# Nanobody substitutions against a DUF6894 family protein

The target is a DUF6894 family protein from Methylobacteriaceae.

Target sequence: MSRYFFDINDGNLLRDEVGRDLEGGEIMRAEALQVAASLMQAEAGDAKETAFVLTVRNETGGECLRIRLVCQVEDFPAHSA

Starting nanobody, numbered sequentially along the chain: QVQLQESGGGLVQPGGSLRLSCAASGSTSGIRAIGWYRQAPGKQREQVATIVKGVLIQYADSVKGRFTISRDNAKNTVYLQMNSLKPEDTAVYYCNAKARDSYGDGYDSWGQGTQVTVSS

Computed backbone of the complex, before any changes:
């Protein structure tokens, strides 16, 4: 068990000052990916296009993992009537 | 703008419980994180419990297992259930929302605070 901090930057930093205890390695990675996916789903209800970065920090402040998620929408106009 | 109104504070004996409410109004679709902070006299304000983007819940170590944050999306209301209260939980409790304006810029919104006093 180690303590990890999940920072979220979606244009503004939401710094995690509390953290959570997780087993490292694959368990931490799976949790981070699951959190990132849930955050993207929540963003879909509010924004049309979104980008954010989830950064996982360890107890010494080292960045262990960074997940960048981008949702971009391309509208295609009608091209033949 | 997001506006926040706390309620539910009061005087309670050690071991007692309180439930705080934070009603959000205004531009609530821009809320990115909402939760509770507290400030005791002579101390810096500290995070107690926060829901980030509706999915990530954070608790201060000092309240884990005793406090539970929850929300009712239909009412735009966030709750803090505080059980097994201790004198060191005495503070003004503030609701905070981190929100985004129509230009995409982040801002904080704070309620006026509700006093919680735990005393024998």
């Amino acid at each position: 068990m180690s303590r990890y901090f999940f920072d979220i930057n979606d244009g503004n930093l939401l710094r995690d000052e509390v953290g959570r205890d997780l087993e490292g390695g694959e368990i931490m990675r799976a949790e981070a990916l699951q959190v990132a996916a849930s955050l993207m789903q929540a963003e879909a209800g509010d924004a049309k296009e979104t980008a954010f970065v989830l950064t996982v920090r360890n107890e010494t402040g080292g960045e262990c993992l960074r997940i960048r998620l981008v949702c971009q929408v391309e509208d295609f106009p009608a091209h033949s009537a | 703008q997001v506006q926040l109104q706390e309620s539910g504070g009061g005087l309670v004996q050690p071991g007692g419980s309180l439930r705080l409410s934070c009603a959000a109004s205004g531009s609530t679709s821009g809320i990115r994180a909402i939760g509770w902070y507290r400030q005791a006299p002579g101390k810096q304000r500290e995070q107690v419990a926060t829901i980030v983007k509706g999915v990530l819940i954070q608790y201060a170590d000092s309240v884990k297992g005793r406090f539970t944050i929850s929300r009712d999306n239909a009412k735009n209301t966030v709750y803090l259930q505080m059980n097994s209260l201790k004198p060191e939980d005495t503070a003004v409790y503030y609701c905070n929302a981190k929100a985004r304006d129509s230009y995409g810029d982040g801002y904080d919104s704070w309620g006026q605070g509700t006093q919680v006093t735990v005393s024998s």

All structures and effects on binding described here come from computational prediction, not from laboratory measurement.

## L56V

Each variant is compared with the reference, the best design so far, which is initially the starting nanobody. Its L56, in CDR2, rests against the target's strand residue R20 and helix residue V35. Shortening it to valine is predicted to be damaging. The variant cannot be placed reliably on the target, perhaps because valine is too short to bridge strand and helix. The reference keeps L56.

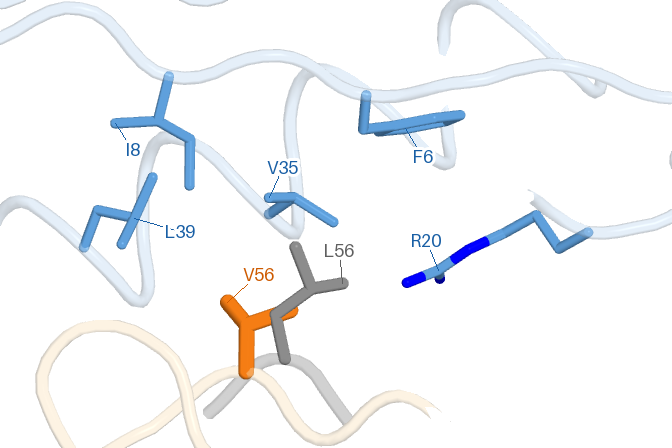
L56V near target F6, I8, R20, V35 and L39, with the old side chain gray, the new one orange and target residues blue. Only one of the repeated predictions is pictured each time, with dashes for its possible hydrogen bonds; the description keeps to bonds found in a majority of the models.

## Y59F

Y59, also in CDR2, only grazes V18 in a target loop. Removing its hydroxyl is predicted to be tolerated, with essentially no change. F59 grazes V18 too, while the nanobody's K53 gains contact with target D10 and its Q58 with target V18. The hydroxyl seems dispensable, but the substitution is not kept.

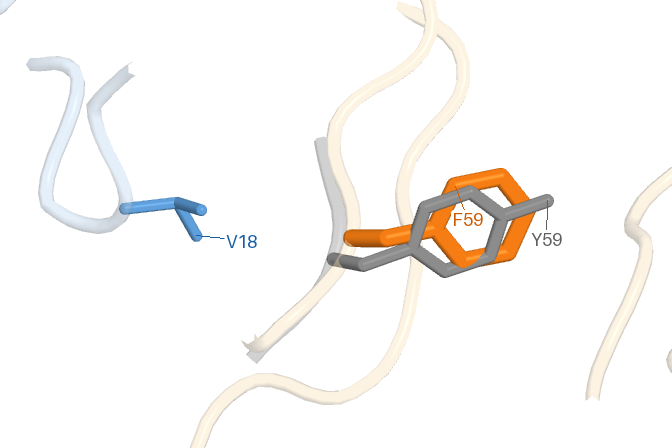
Y59F beside target V18.

## K98S

K98, in CDR3, lies against the target's loop residue L14. The prediction for serine here is damaging. S98 hardly reaches L14, and the nanobody's Q58 loses its hydrogen bond to target D16. Lysine's long hydrocarbon stem probably covers the leucine in a way serine cannot, and K98 stays.

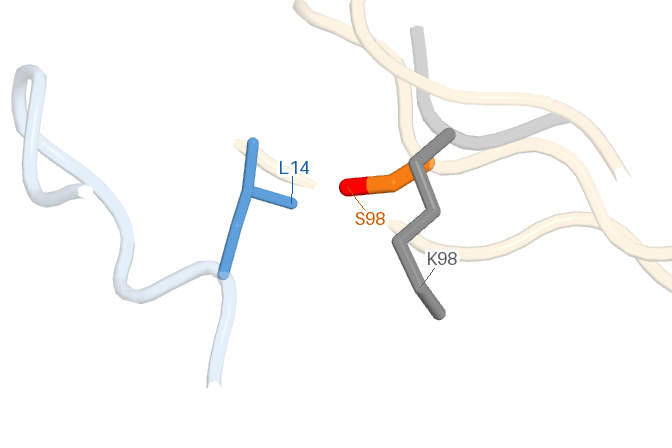
K98S beside target L14.

## R32K

R32, in CDR1, forms a salt bridge with target D10, hydrogen-bonds to the backbone of N12 and leans on N12 and L14. Lysine preserves the charge, yet is predicted to be damaging, and no dependable binding pose emerges. Arginine's flat guanidinium group can donate hydrogen bonds in several directions at once, which this loop may require. R32 is retained.

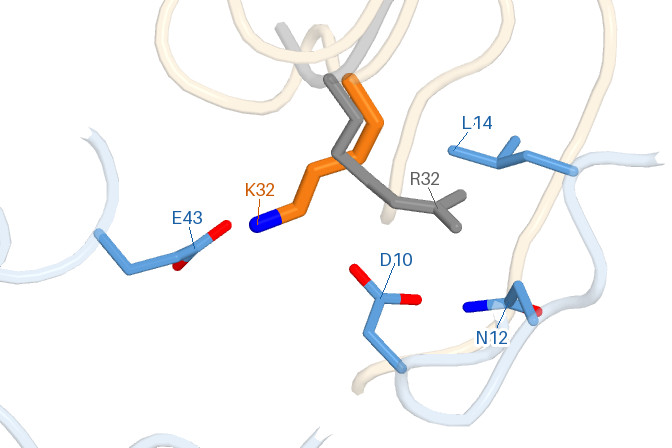
R32K with target D10, N12, L14 and E43.

## I57L

I57, in CDR2, makes only glancing contact with target R20. Its isomer leucine is predicted to be tolerated, performing about as well as the reference. L57 has no persistent contact with the target, suggesting that this side chain contributes little. The reference is unchanged.

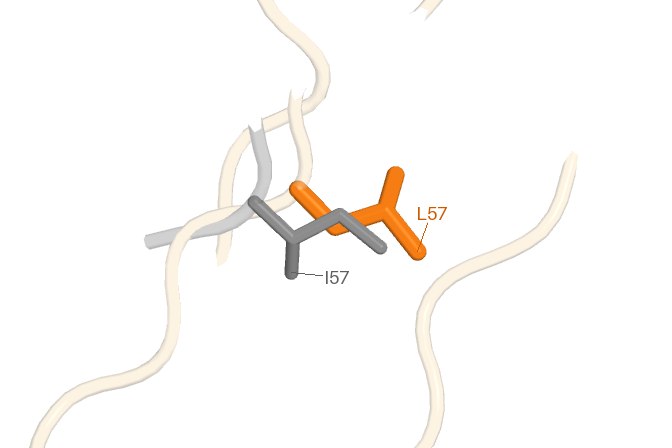
I57L, with no target residue near enough to be drawn.

## G30S and L56F

G30, in CDR1, has no lasting target contact, while L56 sits against target R20 and V35. Together, serine at 30 and phenylalanine at 56 are predicted to be advantageous. S30 remains out of contact, but F56 adds the target's strand residues F6 and I8 to R20 and V35. The larger ring plausibly fills this mostly hydrophobic patch better, although neither substitution is tested alone. This variant becomes the reference.

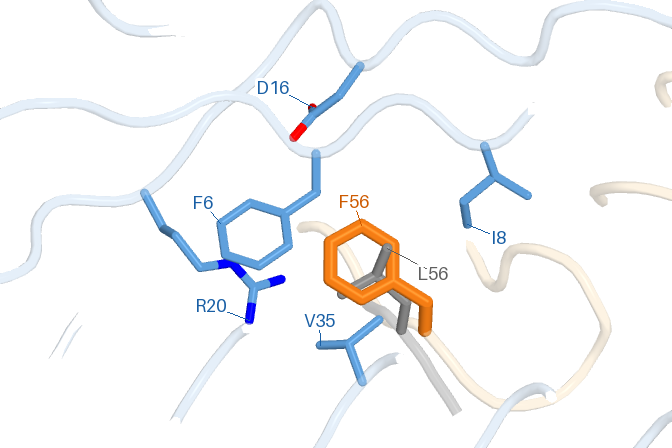
L56F among target F6, I8, D16, R20 and V35.

## V52W and Y59F

In CDR2, V52 lightly touches target I8 and L14, and Y59 brushes V18. Introducing tryptophan and phenylalanine, respectively, is predicted to be severely damaging, leaving no credible pose. Because Y59F was tolerated in the starting design, suspicion falls on the tryptophan, which may be too bulky for the space. Neither is kept.

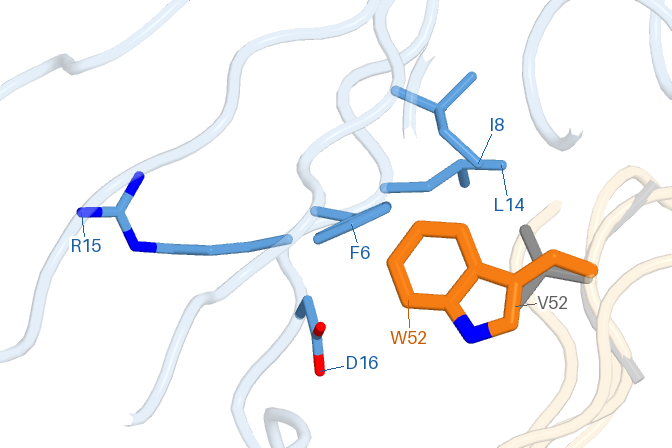
V52W with target F6, I8, L14, R15 and D16.

## K53S

K53, in CDR2, forms salt bridges with the target's loop residue D10 and helix residue E43, and also lies against L39 and E43. Serine is predicted to be highly damaging, and the modelled complex becomes unreliable. A short, neutral side chain presumably can neither reach these acids nor offset their charge. The reference stands.

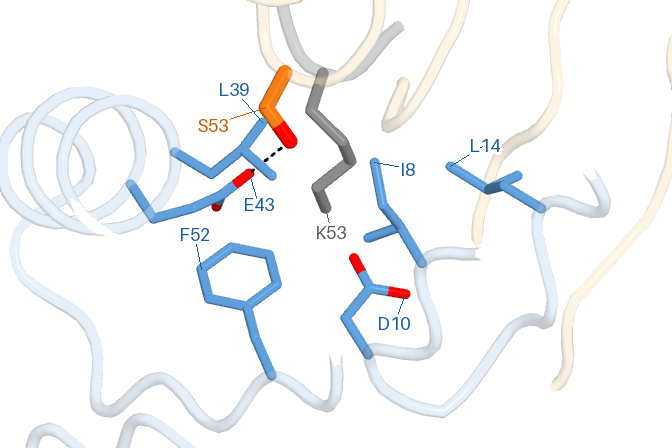
K53S with target I8, D10, L14, L39, E43 and F52.

## K53G and F56D

K53 links target D10 and E43, while F56 covers target F6, I8, R20 and V35. Exchanging them for glycine and aspartate is predicted to be very damaging, with no trustworthy pose. Glycine removes the positive charge, and aspartate would bring a negative one to a largely nonpolar patch. Their shares of the loss cannot be separated, and both are discarded.

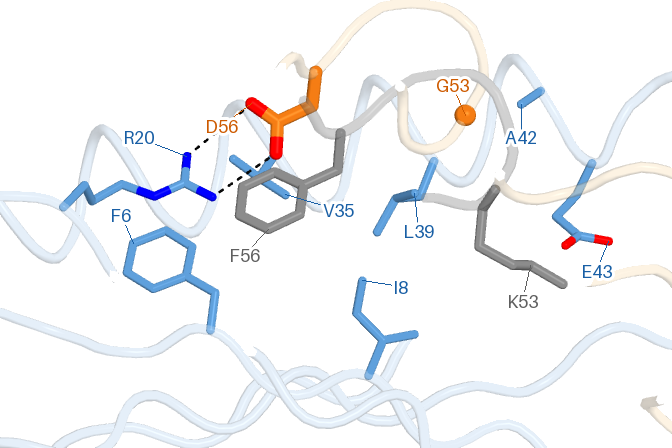
K53G and F56D with target F6, I8, R20, V35, L39, A42 and E43.

## R32K and K98E

R32 engages target D10, N12 and L14, and K98 also contacts L14. With lysine at 32 and glutamate at 98, the predicted effect is strongly damaging, and the nanobody's placement is uncertain. R32K was already unfavorable alone. Glutamate may add repulsion from the acidic target surface, but this variant does not isolate that effect. The reference is retained.

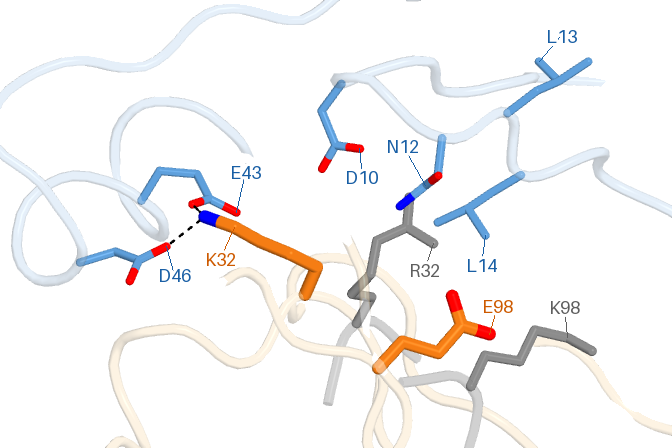
R32K and K98E with target D10, N12, L13, L14, E43 and D46.

## R32Y and A33W

Next to R32 and its salt bridge to target D10, the CDR1 residue A33 just reaches target L14. Tyrosine at 32 with tryptophan at 33 is predicted to be severely damaging. No convincing pose is found. The lost charge, crowding by the rings, or both could be responsible, and the pair is dropped.

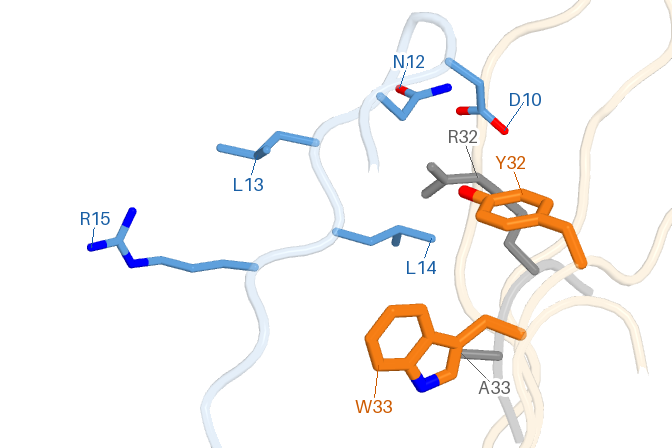
R32Y and A33W with target D10, N12, L13, L14 and R15.

## Y59Q

Y59 has only its marginal contact with target V18. Glutamine in its place is predicted to be advantageous. Q59 touches V18 just as lightly, while the nanobody's R100 gains a hydrogen bond to the backbone of target D10 and its Q58 loses one to D16. These contacts do not clearly explain the gain, which may be indirect. Q59 joins S30 and F56 in the reference.

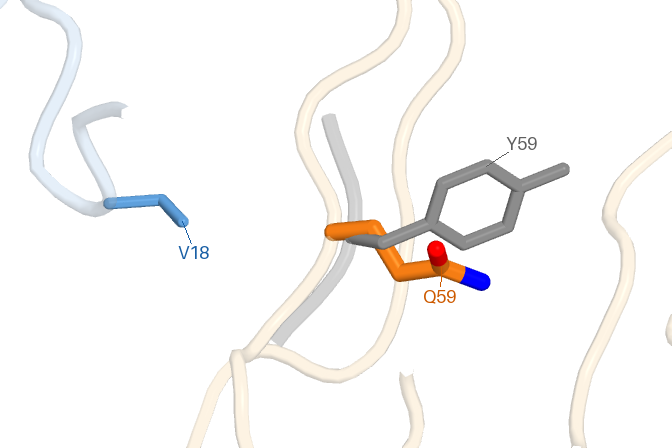
Y59Q beside target V18.

## G106Y

G106, in CDR3, skims the target's loop residue N12. A tyrosine here is predicted to be damaging, even though Y106 hydrogen-bonds to target D10 and lies against N12 and L14. The contacts do not account for the loss, though the rigid ring might disturb neighboring residues. Added contacts do not guarantee a better prediction, and the reference keeps glycine.

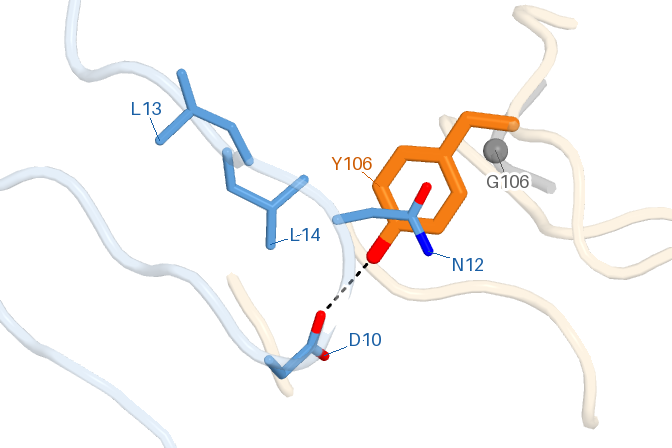
G106Y with target D10, N12, L13 and L14.

## D101T and G106Y

D101, in CDR3, does not consistently touch the target, and G106 only skims target N12. Pairing threonine at 101 with tyrosine at 106 is predicted to be damaging. T101 also stays out of contact, and Y106 meets target D10, N12 and L14 as before. Removing the negative charge apparently does not offset the tyrosine, so neither is adopted.

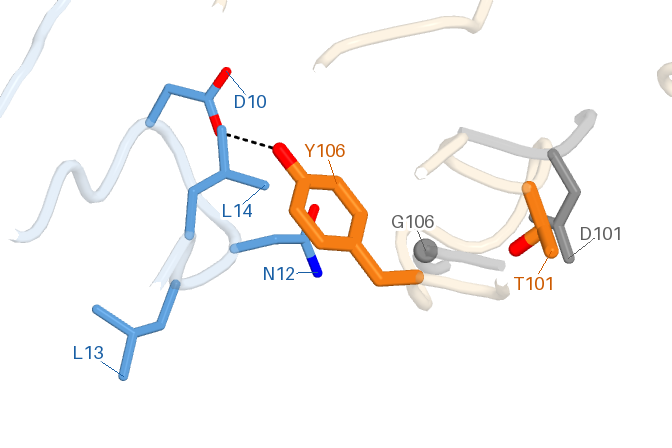
G106Y and D101T with target D10, N12, L13 and L14.

## G106Y and D108E

This variant combines tyrosine at G106, beside target N12, with glutamate at D108, a CDR3 position without stable target contact. The prediction is that the pair is damaging. Y106 makes its usual contacts and E108 makes no lasting ones. The nanobody's K53 gains contact with target I8 and D10, but both K53 and R32 lose L14, hinting that tyrosine competes for that leucine. The reference is unchanged.

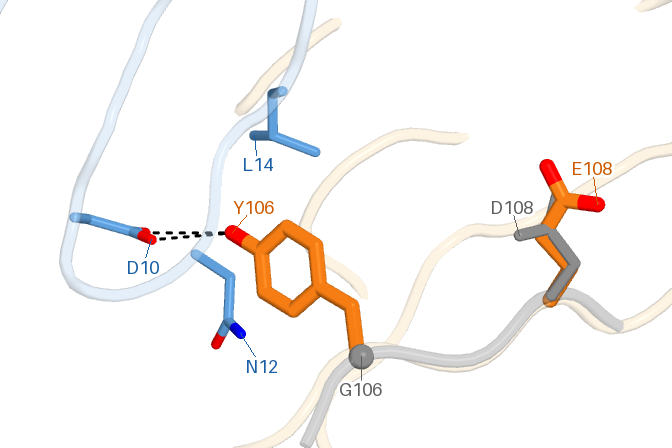
G106Y and D108E with target D10, N12 and L14.

## T28V and G106Y

T28, in CDR1, has no regular target contact, and G106 borders target N12. Valine and tyrosine at these positions are predicted to be damaging. V28 stays out of contact, while Y106 again meets target D10, N12 and L14. The nanobody's K53 gains contact with D10, but K53 and R32 both lose L14, and R32 loses its salt bridge to D10. Tyrosine may be displacing useful interactions, and the pair is not kept.

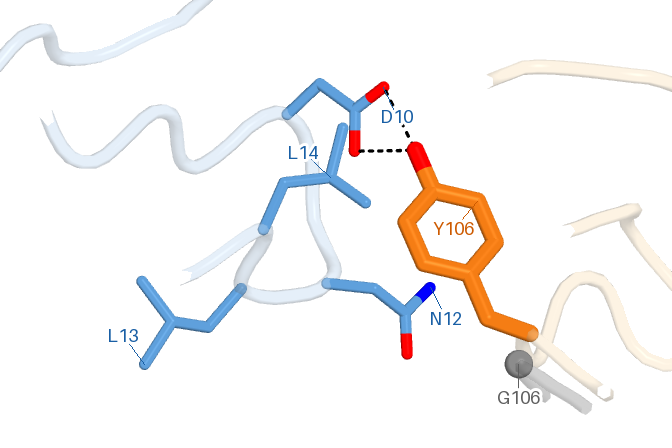
G106Y near target D10, N12, L13 and L14.

## K53R and G106L

In the current reference, K53 bridges target D10 and E43 and contacts target L14, L39 and F52, while G106 skims N12. Arginine at 53 with leucine at 106 is predicted to be advantageous. R53 preserves those interactions and also lies against D10, and L106 settles against N12. Elsewhere, the nanobody's V52 gains contact with target L14 and its F56 with I8, while K98 loses L14. Arginine may span the acids better, and leucine may fit with less disruption than tyrosine, but neither is isolated. Both enter the reference.

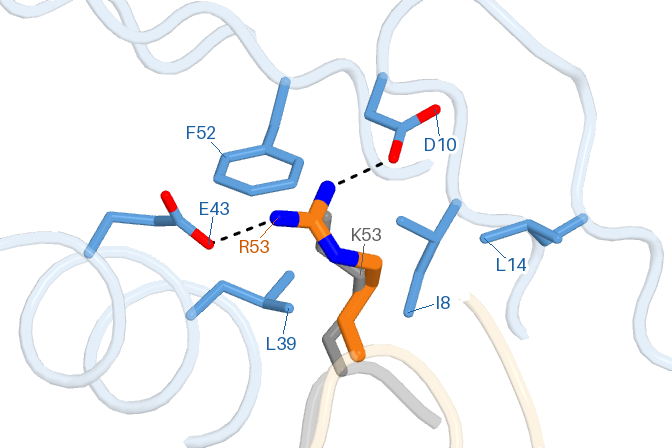
K53R with target I8, D10, L14, L39, E43 and F52.

## R53K and F56L

R53 holds target D10 and E43, and F56 covers target F6, I8, R20 and V35. Restoring the original lysine and leucine is predicted to be damaging. K53 keeps both salt bridges but loses target F52, while L56 touches the same residues as phenylalanine. The larger side chains probably fit more snugly, though their contributions cannot be separated. R53 and F56 stay.

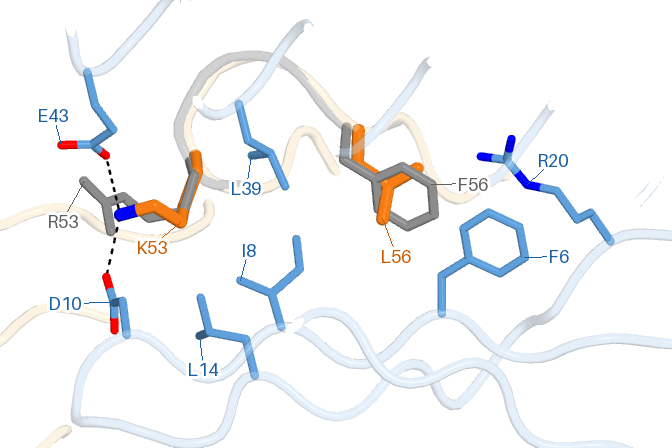
R53K and F56L with target F6, I8, D10, L14, R20, L39 and E43.

## What the target wants from a binder

The best design carries G30S, K53R, L56F, Y59Q and G106L. It is predicted to be far better than the starting nanobody, with a confidently modelled interface.

Final nanobody: QVQLQESGGGLVQPGGSLRLSCAASGSTSSIRAIGWYRQAPGKQREQVATIVRGVFIQQADSVKGRFTISRDNAKNTVYLQMNSLKPEDTAVYYCNAKARDSYGDLYDSWGQGTQVTVSS

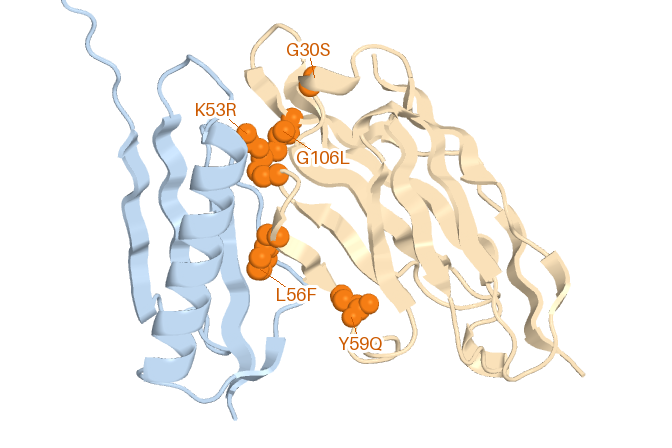
The final complex, with the target pale blue, the nanobody pale orange and side chains that differ from the start shown as orange spheres.

The predictions favor long, positively charged side chains facing the target's acids. Arginine at nanobody position 32 pairs with target D10 and covers L14, and lysine is a poor replacement. Position 53 pairs with both D10 and E43, with arginine in the best design.

They also favor a large hydrophobic residue at nanobody position 56, where phenylalanine covers target F6, I8, R20 and V35. Nearby, the nanobody's compact V52 meets target I8 and L14, and its V55 meets S38 and L39. In CDR3, L106 rests on target N12, to which R100 and the backbone of G104 hydrogen-bond. Further support comes from the nanobody's Q47 and Q58 at target V18, its I57 backbone at R20 and its D61 salt bridge to R3. Glutamine is preferred at position 59, for reasons the contacts leave unclear.

The predictions argue against shortening positions 53, 56 or 98 and against tyrosine at 106, despite its extra contacts. Tryptophan at 33 or 52, tyrosine at 32 and acids at 56 or 98 also look unfavorable, although each appears only alongside another substitution.